# A nanobody against an Ignavibacteria T9SS domain

The target is a T9SS C-terminal target domain-containing protein from Ignavibacteria, possibly a single domain of it.

Target sequence: MQFEFALEQNYPNPFNPVTTINFTLPNVGTTHELSQQAKLTVYNLLGQEVRTLVNEAKPAGSYQIQFDASDLPSGIYFYSLTYGNHIQTRKLALLK

Starting nanobody: QVQLQESGGGLVQAGGSLRLSCAASGRTSSILAMGWFRKAPGKEREFVAAIILGDGTTYYADSVKGRFAFSRDNAKNTVYLQMNSLKPEDTAVYYCVALLDSDDYRYFKPFYQYWGQGTQVTVSS

Residues are numbered sequentially along each chain, not by an antibody scheme. All structures and binding effects here, however plausible, are computed rather than measured.

The nanobody meets the target mainly through CDR3. Its Leu99, Tyr105 and Phe111 gather around target Phe78, while Asp101, Asp103, Asp104 and Tyr105 make polar contacts with the target strand from Gln88 to Lys91. Binder Leu32, Phe47, Ile52 and Tyr59 cover a greasy patch formed by target Leu45, Leu46 and Ile76, and binder Tyr112 hydrogen-bonds to the Leu45 backbone. This design is the first lead.

## 1. S102D and K109N

In CDR3, Ser102 grazes target Lys91, and Lys109 has no steady partner. Predicted affinity for this variant goes down. No reliable pose emerges, so contacts cannot explain the loss, and the lead is unchanged.

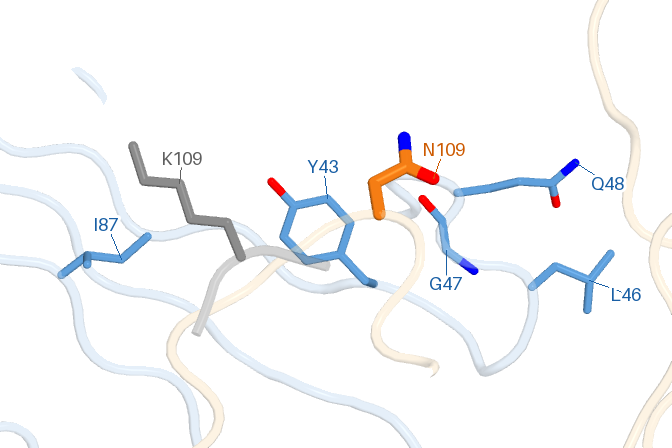
K109N on the earlier pose near target Tyr43 and Gly47, with the old side chain gray, the new one orange and target residues blue. Each close-up shows one of several predicted models, with close polar atoms joined by dashes; the discussion ignores those that don't recur across predictions.

## 2. R106Y and K109L

Binder Arg106 brushes target Ile87 and Gln88, while Lys109 is unengaged. With these mutations, the modelled complex stays about as strong as before. Leu109 settles against target Tyr43 and Gly47, but Tyr106 finds no lasting contact. The new packing brings no net benefit, and the pair is dropped.

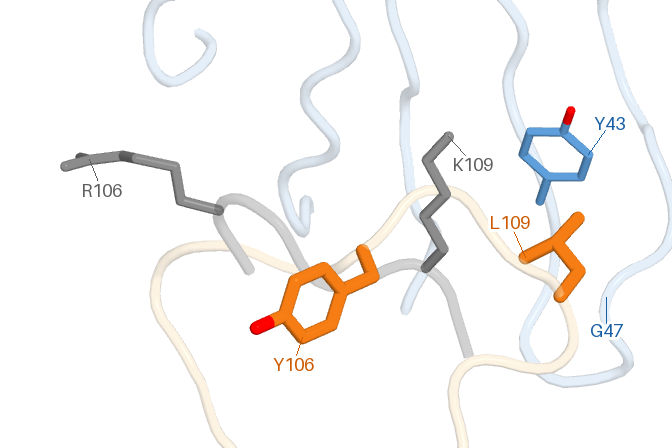
R106Y and K109L, with target Tyr43 and Gly47.

## 3. L99S and Y105F

Binder Leu99 and Tyr105 both rest on target Phe78, and Tyr105 also packs and pairs backbones with Thr89. After these mutations, the binder is expected to show a large loss in affinity relative to the current lead. The pose becomes uncertain. Serine may leave Phe78 poorly covered, though the missing tyrosine hydroxyl could also matter.

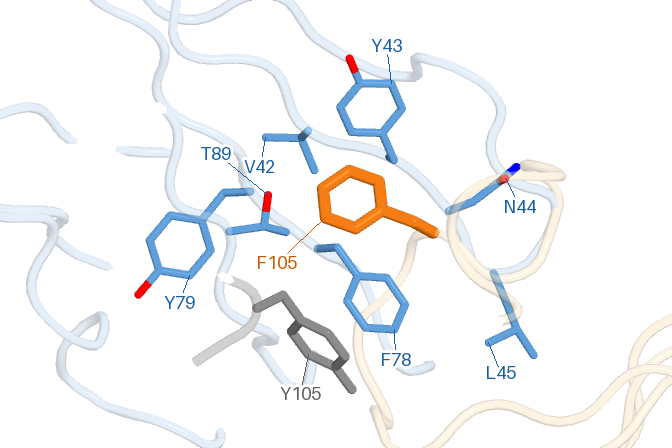
Y105F on the earlier pose, near target Phe78 and Thr89.

## 4. R106H and K109R

Binder Arg106 lies at the edge of target Ile87 and Gln88, and Lys109 has no regular contact. The predicted outcome is a gain of affinity, and the variant becomes the current lead. His106 only skims target Ile87 and Arg109 only skims Tyr43, too little to explain the gain or assign credit.

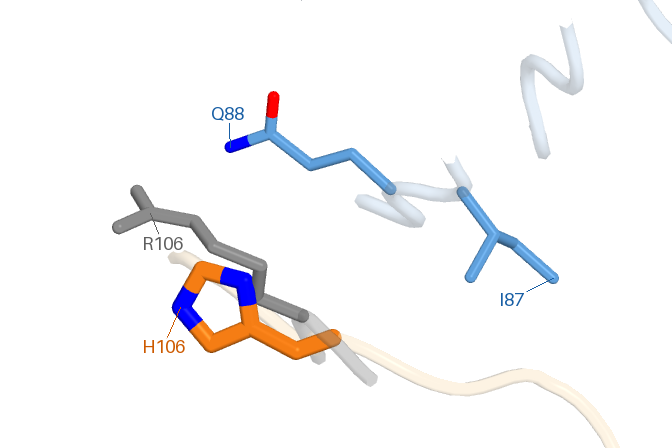
R106H beside target Ile87 and Gln88.

## 5. Y112F

In CDR3, Tyr112 hydrogen-bonds to the backbone of target Leu45. Predicted affinity stays about the same, so the lead keeps tyrosine. Phe112 packs against Leu45 instead, and the pose shifts, trading several contacts elsewhere. The hydroxyl appears dispensable when a ring remains.

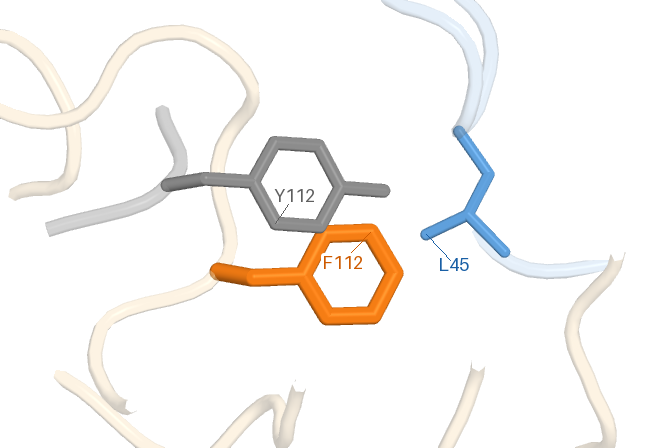
Y112F beside target Leu45.

## 6. L100D and Y107G

In CDR3, Leu100 makes no steady contact, and Tyr107 just reaches target Thr89. Owing to this pair, the modelled complex strengthens, and both mutations are carried forward. Asp100 forms a backbone hydrogen bond with target Lys91, Gly107 grazes Ile87, and binder Tyr112 now packs on Leu45, although binder Asp103 and Asp104 lose hydrogen bonds. Glycine may let the loop settle differently.

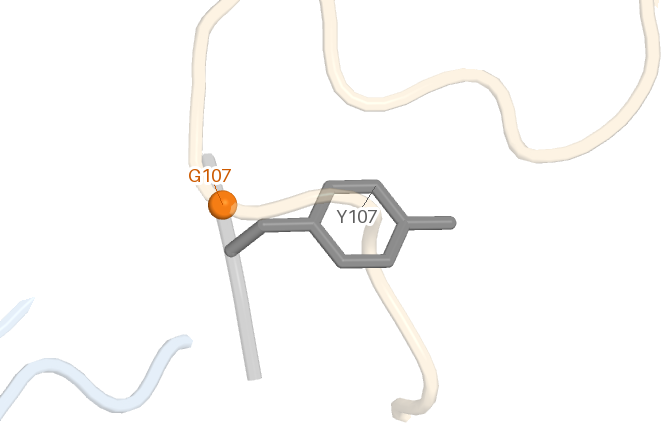
Y107G, with no target residue close enough to draw.

## 7. G107I

Binder Gly107 makes only glancing contact with target Ile87. After G107I, the binder is expected to lose affinity relative to the current lead, which keeps glycine. Ile107 merely brushes target Ile87 and Thr89, and binder Tyr112 loses its packing on Leu45. A branched side chain probably restricts the loop for little return.

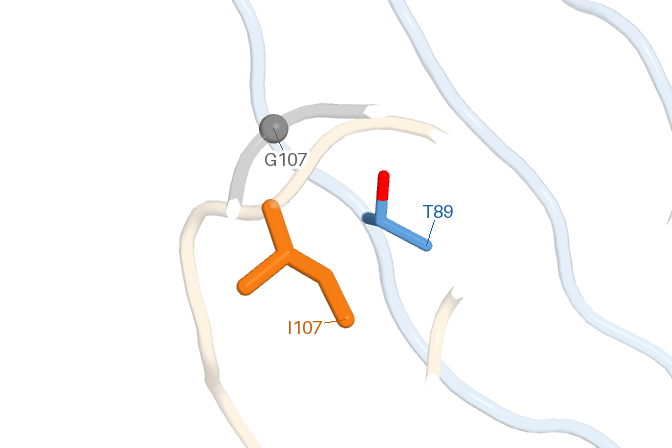
G107I beside target Thr89.

## 8. Y59W and L99F

Tyr59 in CDR2 leans on target Leu45, while binder Leu99 fits among target Ile76, Phe78 and Lys91. The predicted outcome is a large loss of affinity. No dependable pose is found. Both replacements are bulkier, and either might crowd an already filled site.

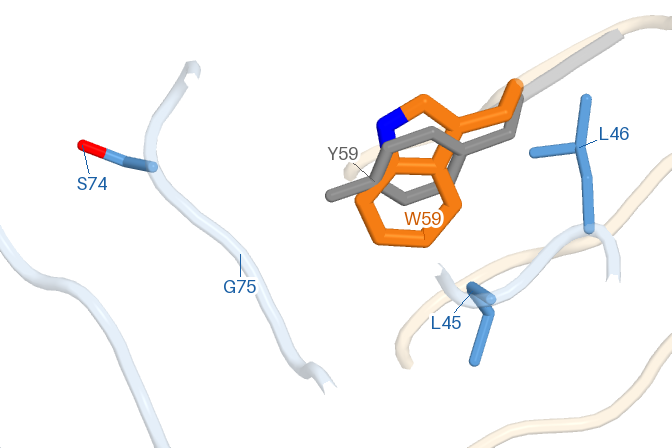
Y59W on the earlier pose, near target Leu45 and Leu46.

## 9. F111I

In CDR3, Phe111 nestles against target Tyr43, Phe78 and Thr89. Predicted affinity for the F111I variant falls sharply. The binder has no well-defined placement. Since isoleucine is also hydrophobic, this site probably needs the reach and flat face of an aromatic ring.

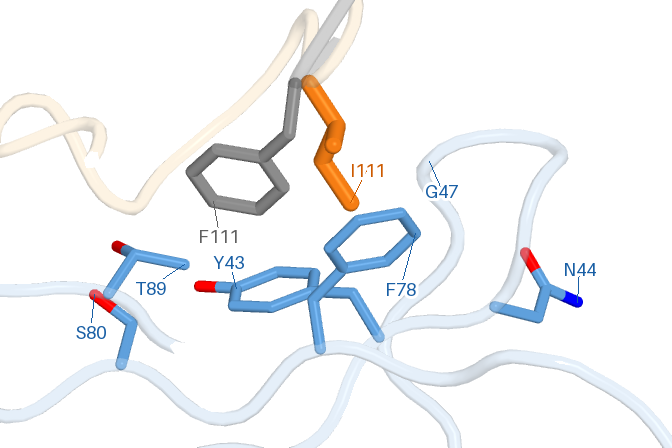
F111I among target Tyr43, Phe78 and Thr89.

## 10. Y112N

Binder Tyr112 both packs against target Leu45 and hydrogen-bonds to its backbone. Owing to Y112N, the modelled complex weakens greatly. Its pose is unresolved. Given that phenylalanine is tolerated, the likely problem is that a short amide cannot replace the ring's nonpolar surface.

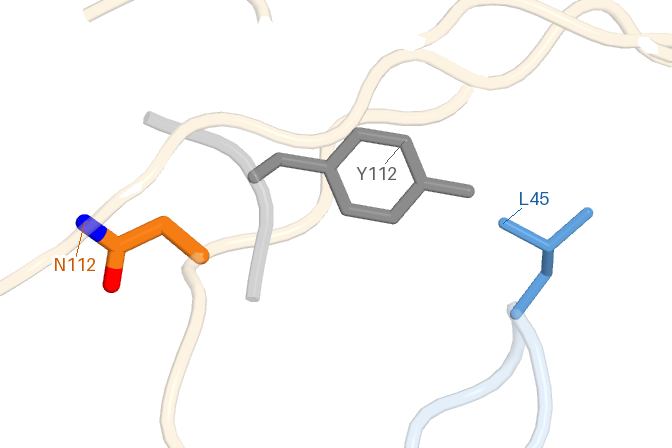
Y112N beside target Leu45.

## 11. D100A and Y112K

Binder Asp100 shares a backbone hydrogen bond with target Lys91, and Tyr112 holds Leu45. After these mutations, expected affinity is far below that of the current lead. No credible pose results. Losing the ring at 112 could account for this, so the effect of Ala100 remains unknown.

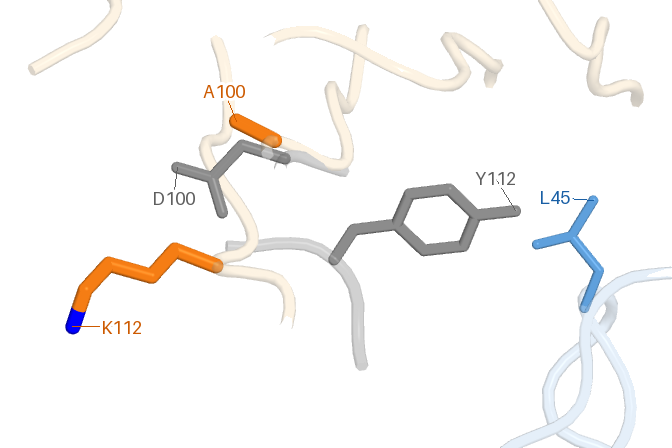
D100A and Y112K on the earlier pose, with target Leu45.

## 12. G107Y

This mutation restores the original tyrosine where binder Gly107 skims target Ile87. The predicted outcome is a loss of affinity. Tyr107 packs on target Ile87 and Gln88, but binder Tyr105 loses its packing on Phe78 and Thr89, and binder Leu32 leaves Lys91. As with isoleucine, bulk here seems to disturb more useful contacts, suggesting that glycine contributes to the gain in variant 6.

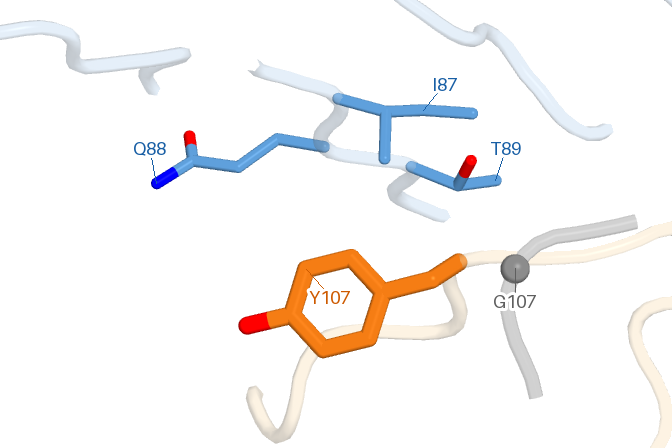
G107Y beside target Ile87, Gln88 and Thr89.

## 13. L32N and D101N

In the current lead, Leu32 of CDR1 rests on target Lys91, which Asp101 of CDR3 touches lightly. Predicted affinity for this variant drops steeply. No trustworthy pose remains. The cause could be lost nonpolar packing, lost negative charge near the lysine, or both.

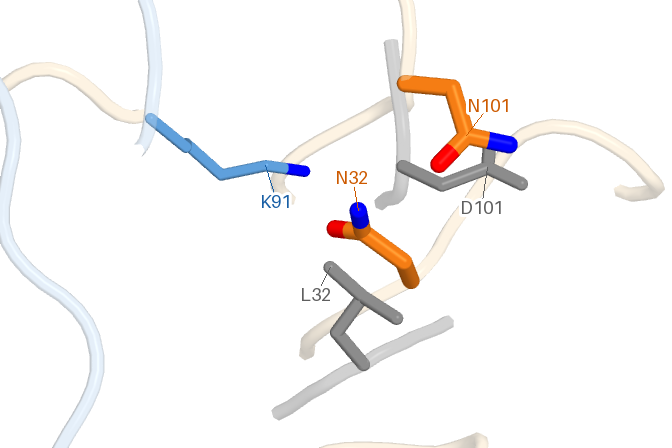
L32N and D101N around target Lys91.

## 14. Y105D and F108L

Binder Tyr105 contacts target Phe78, Thr89 and Lys91, hydrogen-bonding to the last, while Phe108 in CDR3 has no steady partner. Owing to these mutations, the modelled complex strengthens, and the variant takes the lead. Asp105 lies against target Gln88 and hydrogen-bonds to the Thr89 backbone, and Leu108 packs on Ile87.

Binder His106 takes over the packing on Phe78 and pairs backbones with Thr89, while binder Asp103 regains its backbone hydrogen bond to target Arg90. The gain probably reflects this reseating of the loop, which cannot be credited to either mutation alone.

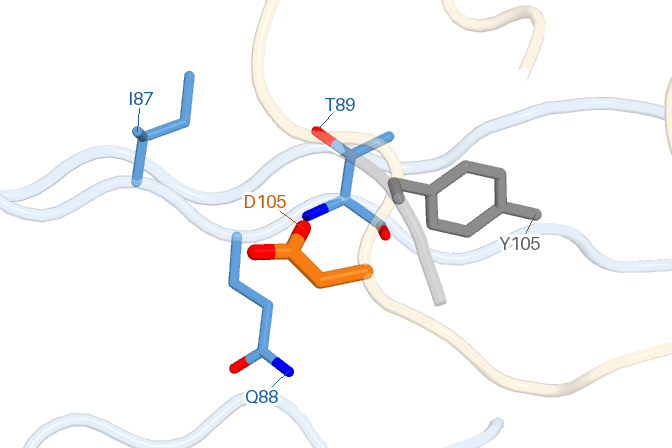
Y105D beside target Ile87, Gln88 and Thr89.

## 15. A33V

Ala33 in CDR1 makes no steady target contact. After A33V, the binder is expected to gain affinity over the current lead, and the mutation is kept. Val33 reaches target Leu45, as does framework Phe47 of the binder. The slightly larger nonpolar side chain likely fills a gap beside the leucine.

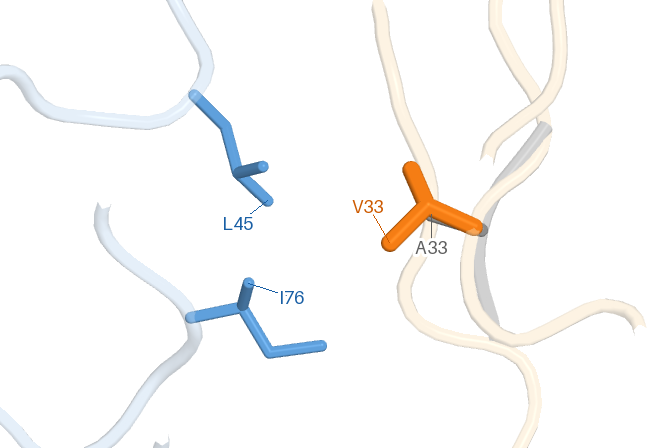
A33V near target Leu45 and Ile76.

## 16. S102G and F111A

Binder Ser102 has a backbone hydrogen bond with target Lys91, and Phe111 spans Tyr43, Phe78 and Thr89. The predicted outcome is a severe loss of affinity. Gly102 keeps the bond, but Ala111 reaches only Phe78, and binder Val33, Asp105 and His106 each lose a contact. In light of F111I, the missing ring is the likelier cause.

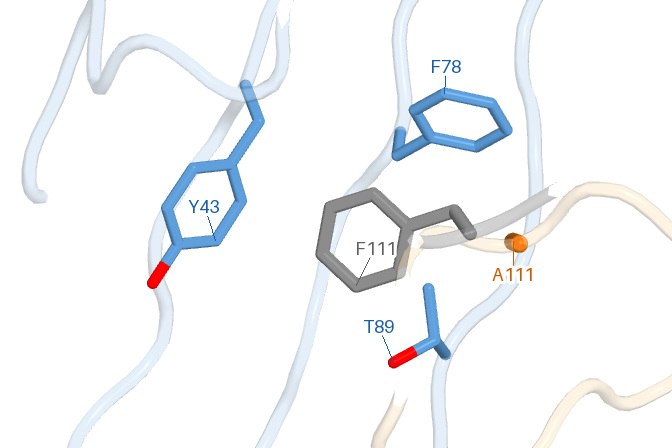
F111A among target Tyr43, Phe78 and Thr89.

## 17. D105S and F111R

Binder Asp105 engages target Gln88 and the Thr89 backbone, while Phe111 occupies the site between Tyr43, Phe78 and Thr89. Predicted affinity for this variant plunges. The pose cannot be established. A charged arginine probably suits that largely nonpolar site poorly, which obscures any effect of Ser105.

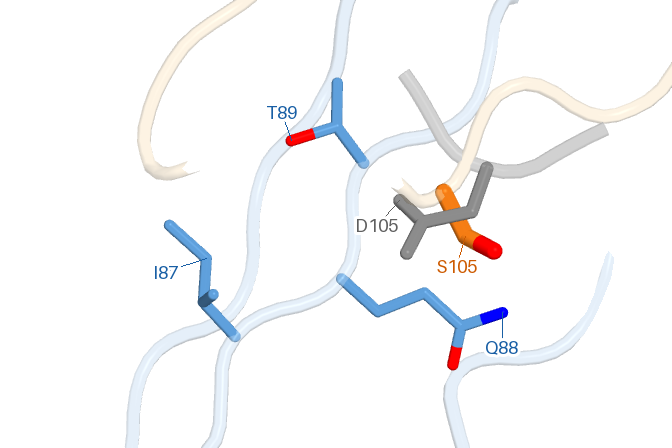
D105S beside target Ile87, Gln88 and Thr89.

## 18. S102N and D105G

Binder Ser102 and Asp105 hydrogen-bond along the target strand, at Lys91 and Thr89 respectively. Owing to these mutations, the modelled complex weakens greatly, and the lead stands. Asn102 has no steady contact, Gly105 only grazes target Thr89 and Lys91, and binder His106 loses its packing on Phe78 and its backbone pairing with Thr89. Together, the changes appear to unseat the loop.

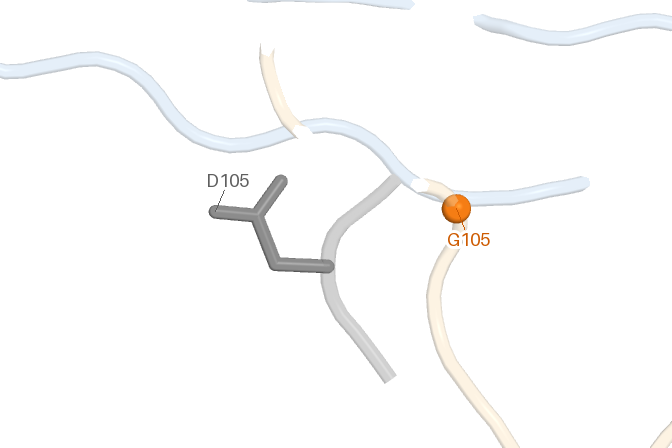
D105G, with no target residue close enough to draw.

## The resulting design

The best design is variant 15, which carries A33V, L100D, Y105D, R106H, Y107G, F108L and K109R. It has a confidently modelled interface and far better predicted affinity than the start.

Final nanobody: QVQLQESGGGLVQAGGSLRLSCAASGRTSSILVMGWFRKAPGKEREFVAAIILGDGTTYYADSVKGRFAFSRDNAKNTVYLQMNSLKPEDTAVYYCVALDDSDDDHGLRPFYQYWGQGTQVTVSS

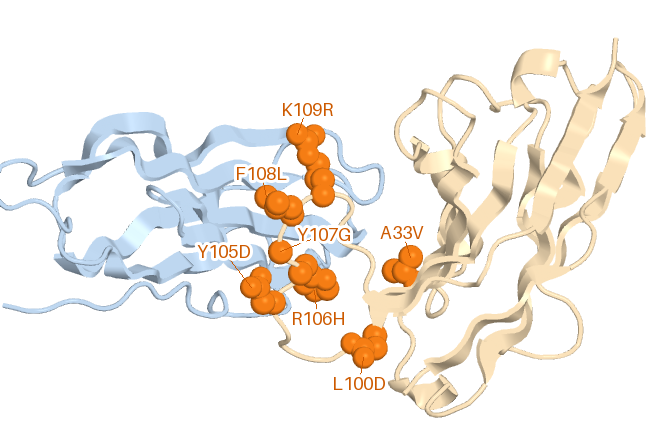
The final complex, with the target pale blue, the binder pale orange and the mutated side chains as orange spheres.

## What this target wants from a binder

The predictions favor close nonpolar packing around target Phe78 and Leu45. Binder Phe111 supplies an aromatic ring against target Tyr43, Phe78 and Thr89, with binder Leu99 and His106 also covering Phe78. Target Leu45 is best surrounded by binder Val33, Phe47, Ile52 and Tyr59, with an aromatic residue, tyrosine or phenylalanine, at binder position 112.

Along the target strand from Ile87 to Lys91, the predictions favor a CDR3 that makes hydrogen bonds involving the backbone, through Asp100, Ser102, Asp103, Asp105, His106 and Gly107. Binder Leu108 covers target Ile87, and binder Arg109 reaches target Tyr43 and Gly47, though neither is tested alone.

The clearest things to avoid are losing the rings at binder positions 111 and 112 and adding bulk at 107. Changing binder Leu32, Leu99, Ser102 or Asp105 also looks risky, but that evidence comes only from paired mutations.